# Substitutions in a nanobody designed against YbeY

The starting design is a 113-residue nanobody (VHH) directed at endoribonuclease YbeY from *Halonatronomonas betaini*. All structures and outcomes here are computed by a structural model, and none has been verified by measurement.

Target sequence: MLNNLIDDERLDSNLLADLKELADNLLLDKSINDAEISITFVGNSKIKELNKTYRDKDEVTDVLSFPIDEELLGEVIISLPRALEQAKDYGHSLRREVGFLMVHGLLHILGYNHKSDADKAEMRKAEEELLEDHGFTR

Starting nanobody: DVQLQASGGGSVQAGGSLRLSCVASQNILRFFLVGWYRQVPGSQRERVALIVVDKIHYAGSVEGRFTISRDNAKNSIYLQMNNLKPEDSAVYYCRAGFDEDYWGQGTQVTVSS

In silico complex, binder last:
């Protein structure tokens, strides 16, 4: 079960519901029925602090993923200001950008990676298929 | 390295209360995740209560009865357990970290009917 702890007014109730549905469908696609995932939106200063503390990088990033256990699979932390900036830079909606970042973070929690070109292609294919199937198009 | 020392377990009658403590050898604010798990022999370790960044997550079976808290000045994490039931009997482990998981040694809680 997705446990969404979003507390930012720029993510309206319709978008939050759509993100929850997207996450639920990813879990169902992977046959995961009895687990929770936590999604948290933060500002740039908070995600920079986390990135320095846990990744040894003193810089803002767009998303961090933290695997936890079998029942609370993990926490995906997304910088909303960074997502807004990236949506503008890439020429697509905030909806598309936060959907992508959430799926990207969730796939990392589930064991996907992008260390090799083949791994990157597999992950990108999974991300794009899920996003398109649920109306998170470019 | 980080050391976690758990204490406060014991035997109690059903309906009773216990307060578990876990003292960390380092500043607990550096940890993305702190909290409590429990394990019955022959079963997997299960989540009881976690503080993940600033958000608290409880297992459904303990919500409303257990309260997790932390005292950053004392590098300590607490679990207040009220209205205890026999099914709460387990070894309770505190956890801290993320990339490197640190676990306390465990403290036994036994609830008799």

Numbering is sequential along each chain and follows no antibody scheme.

The nanobody sits across a target helix carrying Tyr54 and Arg55, strands carrying Phe66 and Glu75, and a loop carrying Ile68, Asp69 and Leu72. In CDR1, its Phe32 rests against the target's Tyr54, Phe66 and Glu75, Leu33 meets Ile68, and the backbone of Phe31 hydrogen-bonds to Tyr54. In CDR2, Val52, Val53 and His57 lie against the target, and Asp54 pairs with the target's Lys46.

From CDR3, Arg95 hydrogen-bonds to the backbone of the target's Ile68, while Phe98 leans on Arg55 and Phe66. The framework also takes part, with Tyr37 hydrogen-bonding to the target's Asp69 and Arg47 pairing with Glu36.

Each step substitutes nanobody residues in the template, meaning the best design so far, and is compared with it.

## Step 1: F32L + L50Y + V53L

With F32L + L50Y + V53L, the nanobody is predicted to bind worse. The model cannot place it reliably, so there are no new contacts to read. Position 32 gives up the ring that met the target's Tyr54, Phe66 and Glu75. The nanobody's Leu50, which only grazed the Ile68 loop, becomes a bulky tyrosine, and its Val53, beside the target's own Leu50, grows longer. The cause cannot be singled out, and the starting design remains the template.

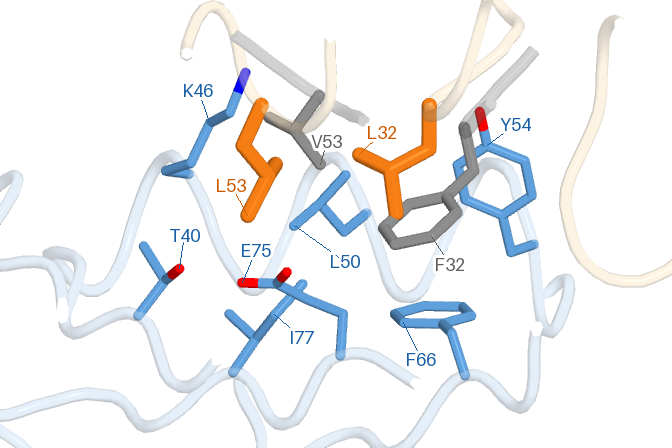
F32L and V53L near the target's Leu50, Tyr54, Phe66 and Glu75, with old side chains gray, new ones orange and target residues blue. Only one of the repeated predictions is pictured each time, with dashes for its possible hydrogen bonds; the text goes by what most predictions agree on, which may be fewer bonds.

## Step 2: F32Y + V52F

F32Y + V52F is predicted to strengthen binding greatly. The nanobody's Tyr32 still lies against the target's Tyr54 and Phe66, but trades Glu75 for Pro67 and hydrogen-bonds to that residue's backbone. Phe52 keeps valine's contacts with the target's Ile68 and Glu75 and extends to Leu72. Salt bridges also appear from the nanobody's Arg47 and Lys55 to the target's Asp69 and Glu75, respectively.

A hydroxyl that finds a backbone partner and a ring that covers more hydrophobic surface are both plausible gains, though their shares are unknown. This variant becomes the template.

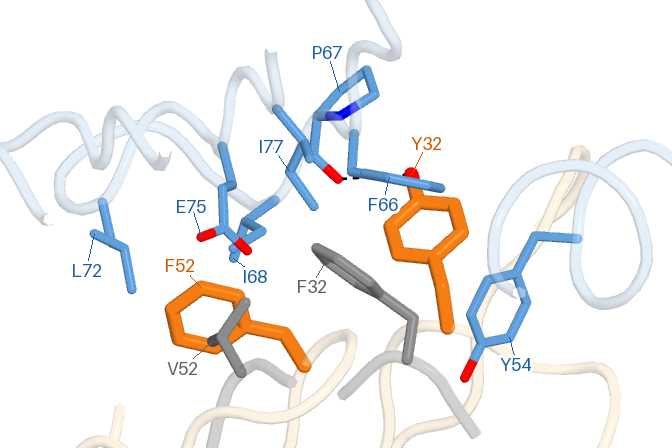
F32Y and V52F among the target's Tyr54, Phe66, Pro67, Ile68, Leu72 and Glu75.

## Step 3: R30G + H57N + F98N

The modelled interface improves with R30G + H57N + F98N. Glycine at position 30 brushes the target's Thr53 and Tyr54, as arginine did. Asn57 sits more loosely against the target's Leu72 than histidine, and Asn98 gives up phenylalanine's contact with the target's Tyr54. These contacts do not explain the gain, but they suggest that the larger side chains were dispensable. All three substitutions are carried forward.

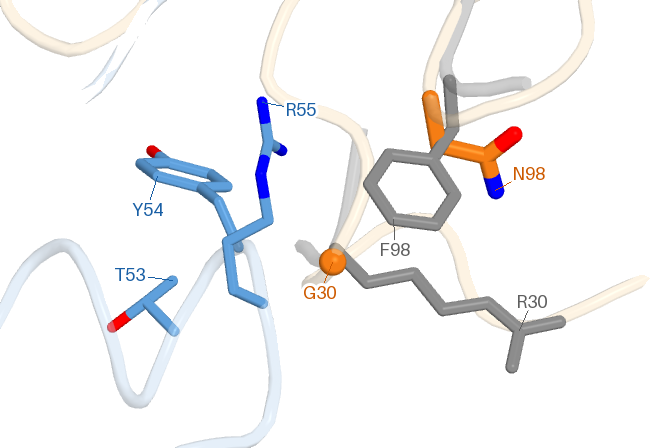
R30G and F98N beside the target's Thr53, Tyr54 and Arg55.

## Step 4: R95L

R95L leaves predicted binding about the same. The nanobody's Arg95 donates a hydrogen bond to the backbone of the target's Ile68, whereas leucine makes no lasting contact. That bond seems to contribute little, perhaps because water can satisfy the same groups. The template keeps arginine.

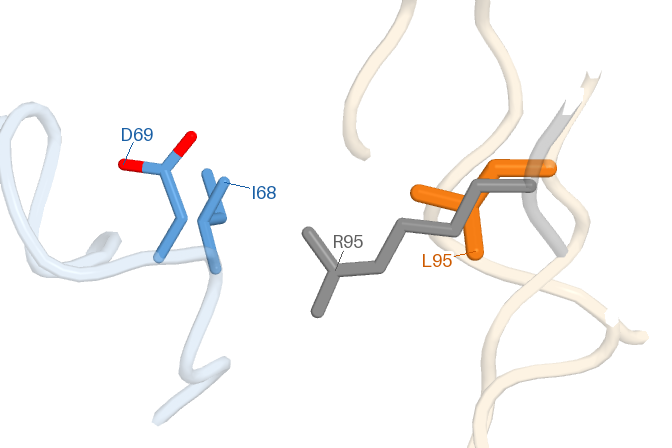
R95L next to the target's Ile68 and Asp69.

## Step 5: Y32V

The Y32V variant is expected to be a much weaker binder. Valine still touches the target's Tyr54 and Phe66, but loses the contact with Pro67 and the hydrogen bond to its backbone. As a lone substitution, this shows how much the model depends on the nanobody's Tyr32, although it does not separate the ring from the hydroxyl. Tyrosine stays.

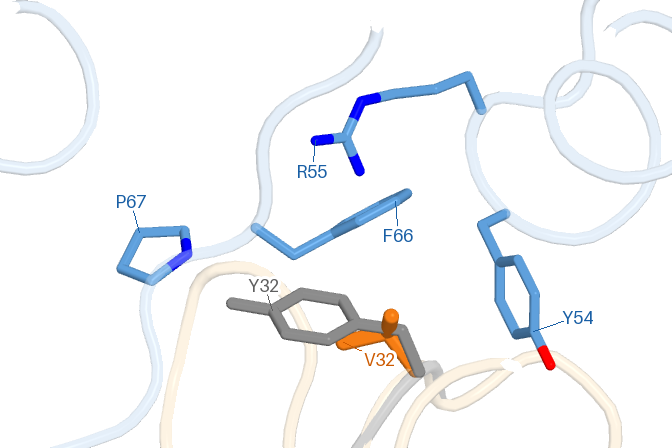
Y32V with the target's Tyr54, Arg55, Phe66 and Pro67.

## Step 6: V53L

On its own, V53L is predicted to be helpful. In the template, the nanobody's Val53 lies against the target's Leu50, Phe66 and Ile77, with a backbone hydrogen bond to Tyr54. Leucine instead sets its side chain against Tyr54, Phe66 and Glu75.

Nearby, the nanobody's Phe52 moves from the target's Leu72 to Phe66, and its Asp54 exchanges the salt bridge with Lys46 for a hydrogen bond to Tyr54. Its Arg47 loses a salt bridge with the target's Glu71 and settles against Leu72. The longer side chain probably seats CDR2 better around the target's aromatic residues.

Leu53 joins the template. It was also part of step 1, a reminder that a group's outcome need not apply to each member.

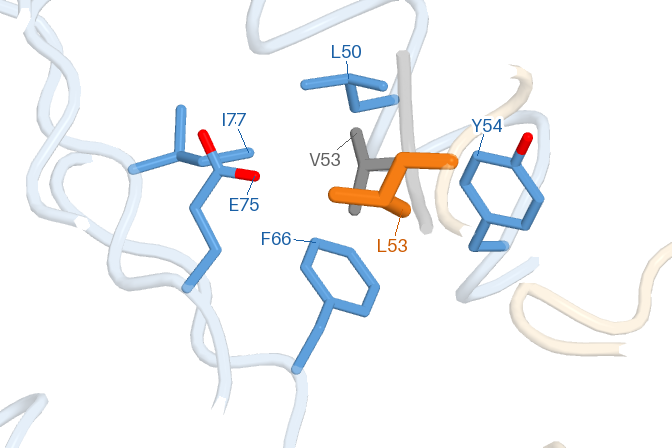
V53L among the target's Leu50, Tyr54, Phe66, Glu75 and Ile77.

## Step 7: G30K + K55R + D101N

G30K + K55R + D101N makes little difference to the modelled interface. Lys30 reaches a salt bridge with the target's Asp56, Arg55 preserves lysine's pairing with the target's Glu75, and position 101 stays out of contact. The nanobody's Asp54 loses its hydrogen bond to the target's Tyr54. The gain and loss may cancel, or both may be minor. The template is unchanged.

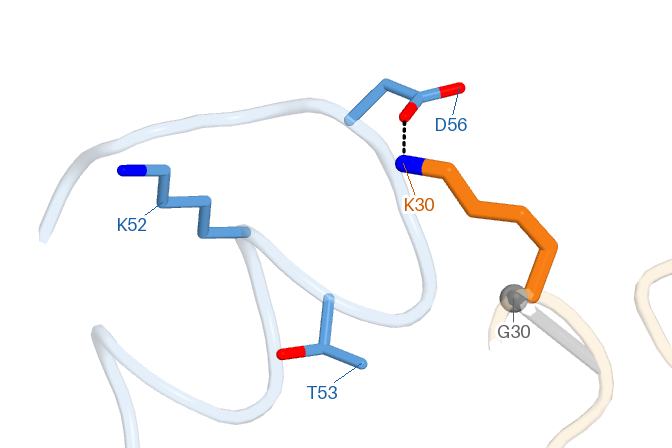
G30K near the target's Lys52, Thr53 and Asp56.

## Step 8: G30S + L50T

Under G30S + L50T, the modelled interface deteriorates sharply, and no dependable binding arrangement emerges. The nanobody's Gly30 only skimmed the target helix, while its Leu50 lay against the target's Ile68. Threonine is shorter and more polar, so it may support that hydrophobic contact poorly. Step 1 also replaced Leu50 and gave an uncertain placement, which is suggestive, but neither step isolates it. Neither substitution is kept.

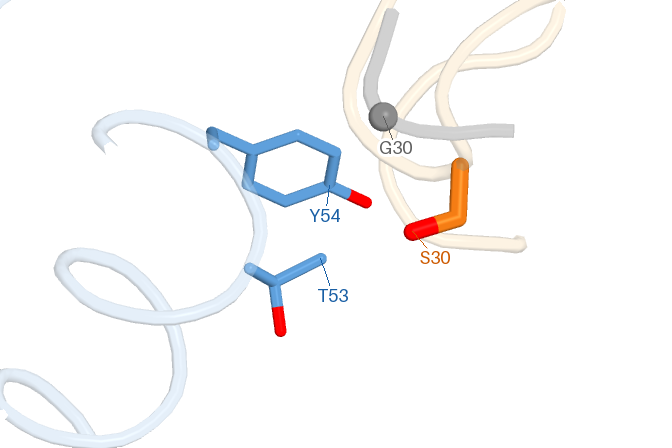
G30S beside the target's Thr53 and Tyr54, with the variant laid onto the template's pose.

## Step 9: G30K + L33G + L53F

G30K + L33G + L53F is predicted to weaken binding. Lys30 only grazes the target's Tyr54 this time, and Gly33 loses leucine's light touch on Pro67 and Ile68. Phe53 keeps leucine's partners and adds the target's Leu50. The nanobody's Asp99 gains a salt bridge with the target's Arg55, while its Asp54 loses the hydrogen bond to Tyr54.

The added contacts bring no net benefit. Glycine may loosen CDR1, or the ring may fit less well than leucine. The template stands.

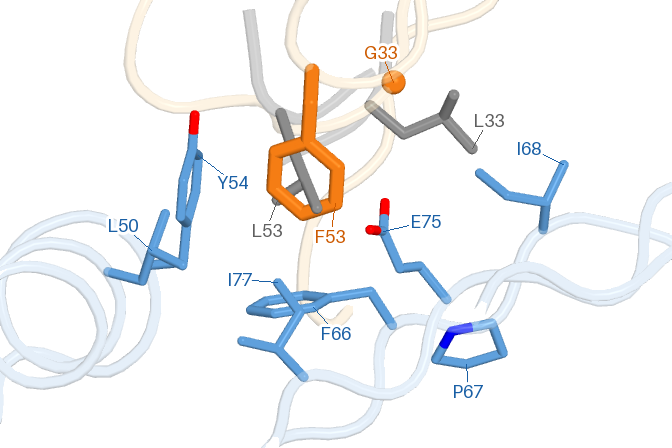
L53F and L33G with the target's Leu50, Tyr54, Phe66, Pro67 and Ile68.

## Step 10: L33M + L53G + D54E

The model expects a weaker binder from L33M + L53G + D54E. Met33 rests on the target's Ile68, but Gly53 has no side chain to meet Tyr54, Phe66 and Glu75. Glu54 pairs with the target's Lys46 in place of the hydrogen bond to Tyr54.

The nanobody also changes position. Its Tyr32 leaves the target's Pro67 to hydrogen-bond with Glu75, and its Phe52 slips from Phe66 to Leu72. Emptying position 53 could explain this movement, though it is not tested alone. The variant is set aside.

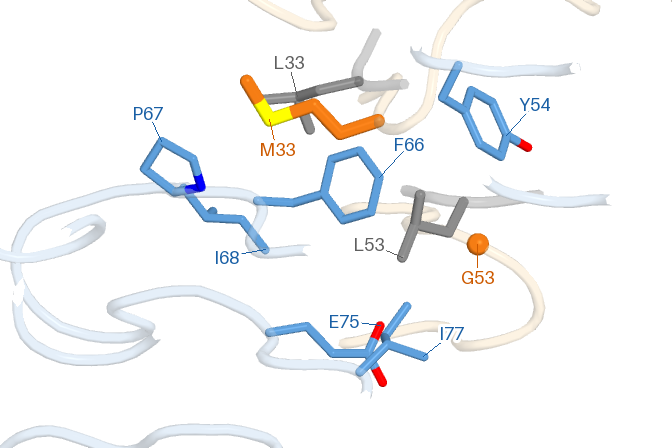
L53G and L33M with the target's Tyr54, Phe66, Pro67, Ile68 and Glu75.

## Step 11: K55R

K55R alone is predicted to be harmless, with no clear gain. Arginine forms the same salt bridge with the target's Glu75 as lysine, so either positive side chain appears to serve. This also suggests that the other substitutions in step 7 had little combined effect. The template retains lysine.

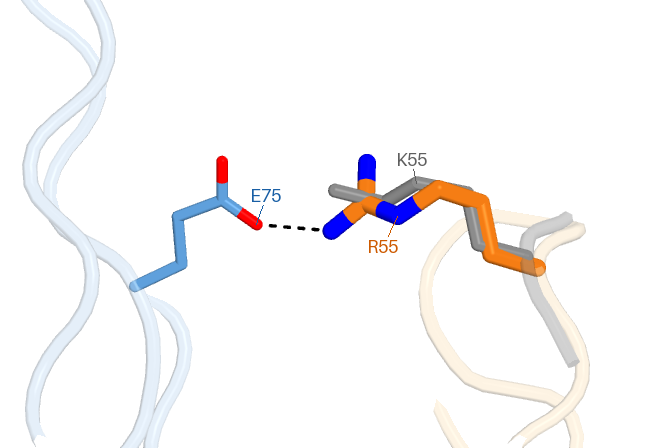
K55R facing the target's Glu75.

## Step 12: Y32L + F52Y + L53M

Y32L + F52Y + L53M is predicted to be harmful. Leu32, like valine before it, meets the target's Tyr54 and Phe66 but misses Pro67. Tyr52 gains a hydrogen bond to the target's Glu75 and loses contact with Gly74, while Met53 exchanges Glu75 for the target's Leu50. The hydrogen bond from the nanobody's Asp54 disappears too.

Given step 5, losing Tyr32 is a likely contributor, and the merits of Tyr52 and Met53 remain open. None is adopted.

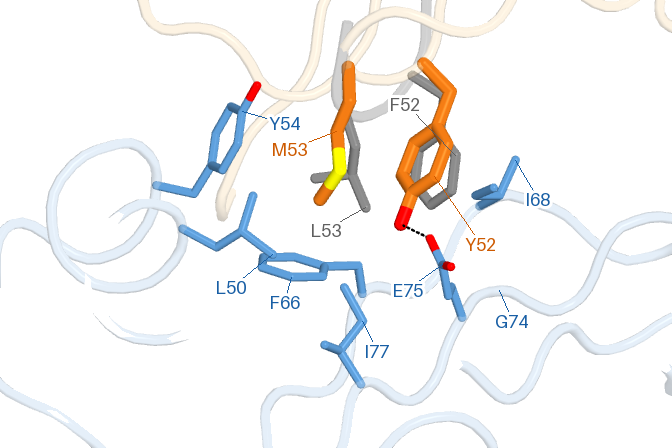
F52Y and L53M among the target's Tyr54, Phe66, Ile68, Gly74 and Glu75.

## Step 13: G30P + L33G + L53A

Predicted binding worsens with G30P + L33G + L53A. Pro30 stays at the fringe of the target helix, Gly33 falls out of contact, and Ala53 only just reaches the target's Leu50 and Tyr54. The nanobody moves much as in step 10, its Tyr32 abandoning the target's Pro67 for Glu75.

Tyr32 held its place in step 9, which combined Gly33 with a large residue at 53. The small alanine is therefore a plausible cause of the movement. The template stays as it is.

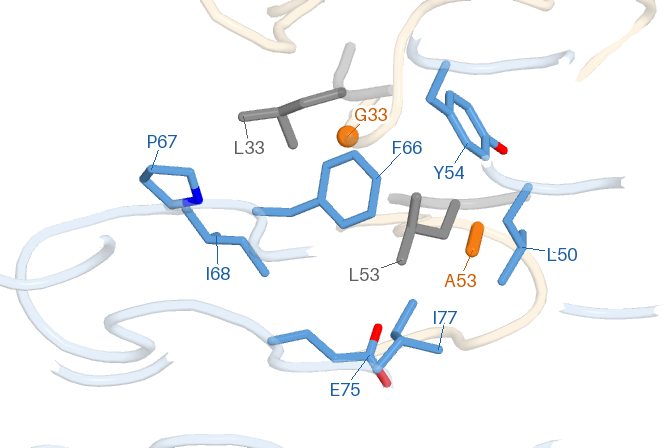
L53A and L33G near the target's Leu50, Tyr54, Phe66, Pro67 and Ile68.

## Step 14: Y32V + F52T + D54I

Y32V + F52T + D54I is predicted to bind far worse. Val32 again misses the target's Pro67. Thr52 hydrogen-bonds to the target's Glu75 but no longer covers Ile68 or Gly74, and Ile54 replaces the hydrogen bond to Tyr54 with contacts to the target's Thr40 and Ile77. The nanobody is displaced, and its Lys55 loses the salt bridge with the target's Glu75.

Y32V alone already causes a large predicted loss, so the cost of the other two is unclear. Nothing is carried forward.

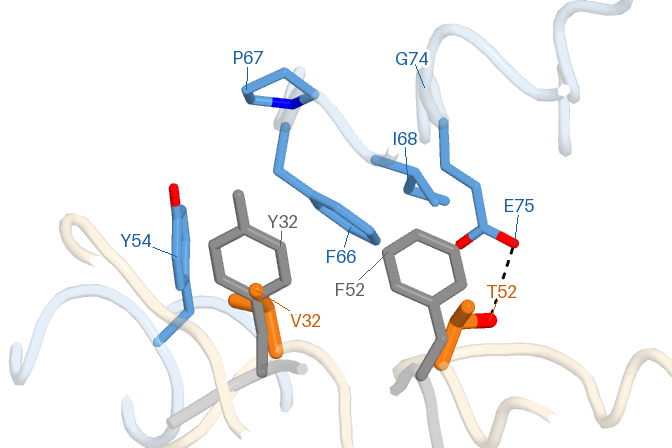
F52T and Y32V with the target's Tyr54, Phe66, Pro67, Ile68, Gly74 and Glu75.

## Step 15: F31S + F52L + L53Y

A large loss of predicted binding follows F31S + F52L + L53Y. Position 31 remains in marginal contact with the target's Tyr54. Leu52 keeps the target's Ile68 and Glu75 but loses Phe66 and Gly74. Tyr53 spreads onto the target's Leu50 and Ile77 and hydrogen-bonds to Glu75, while the nanobody's Asp54 returns from Tyr54 to the target's Lys46.

Tyr32 is still present, so it is evidently not sufficient. The missing ring at 52, excess bulk at 53 or an effect of Ser31 on loop shape could each contribute. The template is retained.

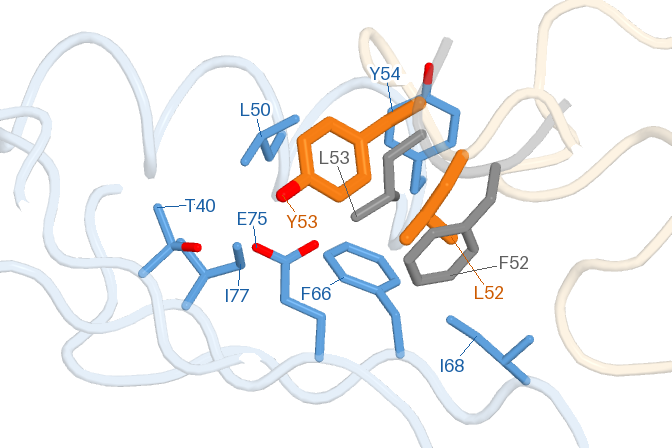
L53Y and F52L among the target's Leu50, Tyr54, Phe66, Ile68, Glu75 and Ile77.

## Step 16: G30L + L33F + L53P

With G30L + L33F + L53P, the modelled interface deteriorates greatly. Leu30 remains peripheral and Phe33 leans on the target's Ile68, but Pro53 keeps only Tyr54 of leucine's partners. The nanobody slides again, its Tyr32 switching from the target's Pro67 to Glu75 and its Phe52 leaving Phe66. Proline is compact and restricts the backbone, so it may both underfill the site and distort CDR2. These substitutions are dropped.

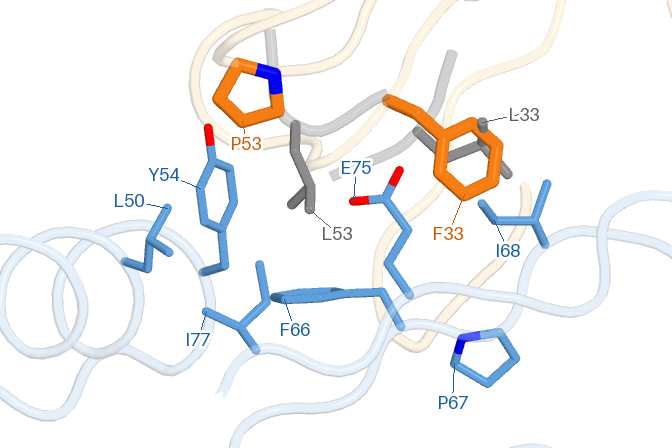
L53P and L33F with the target's Tyr54, Phe66, Pro67, Ile68 and Glu75.

## The final design

The best design is the template from step 6, carrying R30G + F32Y + V52F + V53L + H57N + F98N. It is predicted to bind far better than the starting design, and the model is confident in its interface.

Final nanobody: DVQLQASGGGSVQAGGSLRLSCVASQNILGFYLVGWYRQVPGSQRERVALIFLDKINYAGSVEGRFTISRDNAKNSIYLQMNNLKPEDSAVYYCRAGNDEDYWGQGTQVTVSS

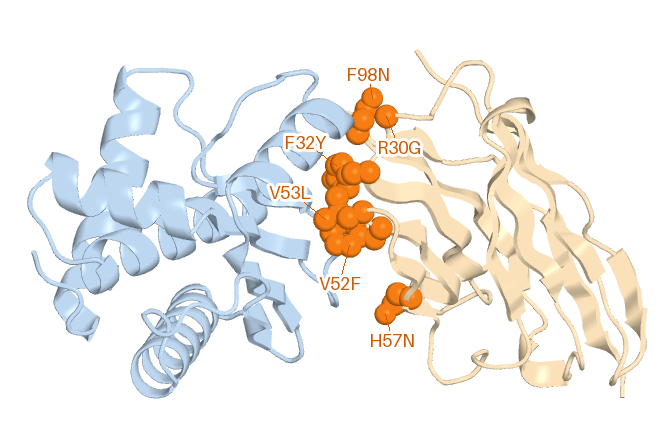
The final complex, with the target pale blue, the nanobody pale orange and side chains that differ from the start as orange spheres.

## What this target wants from a binder

The predictions favor a compact group of aromatic and aliphatic side chains around the target's Tyr54, Phe66, Pro67 and Ile68. Lone substitutions support tyrosine at nanobody position 32, which reaches the Pro67 backbone, and leucine at 53, which lies against Tyr54, Phe66 and Glu75. Combined substitutions point, less firmly, to phenylalanine at 52 and leucine at 50, both covering the target's Ile68.

Around this core, the favored design answers the target's acidic residues. Lysine or arginine at 55 pairs with Glu75, and the framework's Tyr37 and Arg47, never varied, engage Asp69. The hydrogen bond from the nanobody's Arg95 appears dispensable, as do large side chains at 30, 57 and 98.

The predictions argue against aliphatic residues at 32 and, with less certainty, against losing the ring at 52 or replacing the nanobody's Leu50. At 53, glycine, alanine and proline accompany a displaced nanobody, while aromatic rings add contacts in variants that still fare worse, always alongside other substitutions. Extra salt bridges or hydrogen bonds at the edge are not predicted to make up for a disturbed core.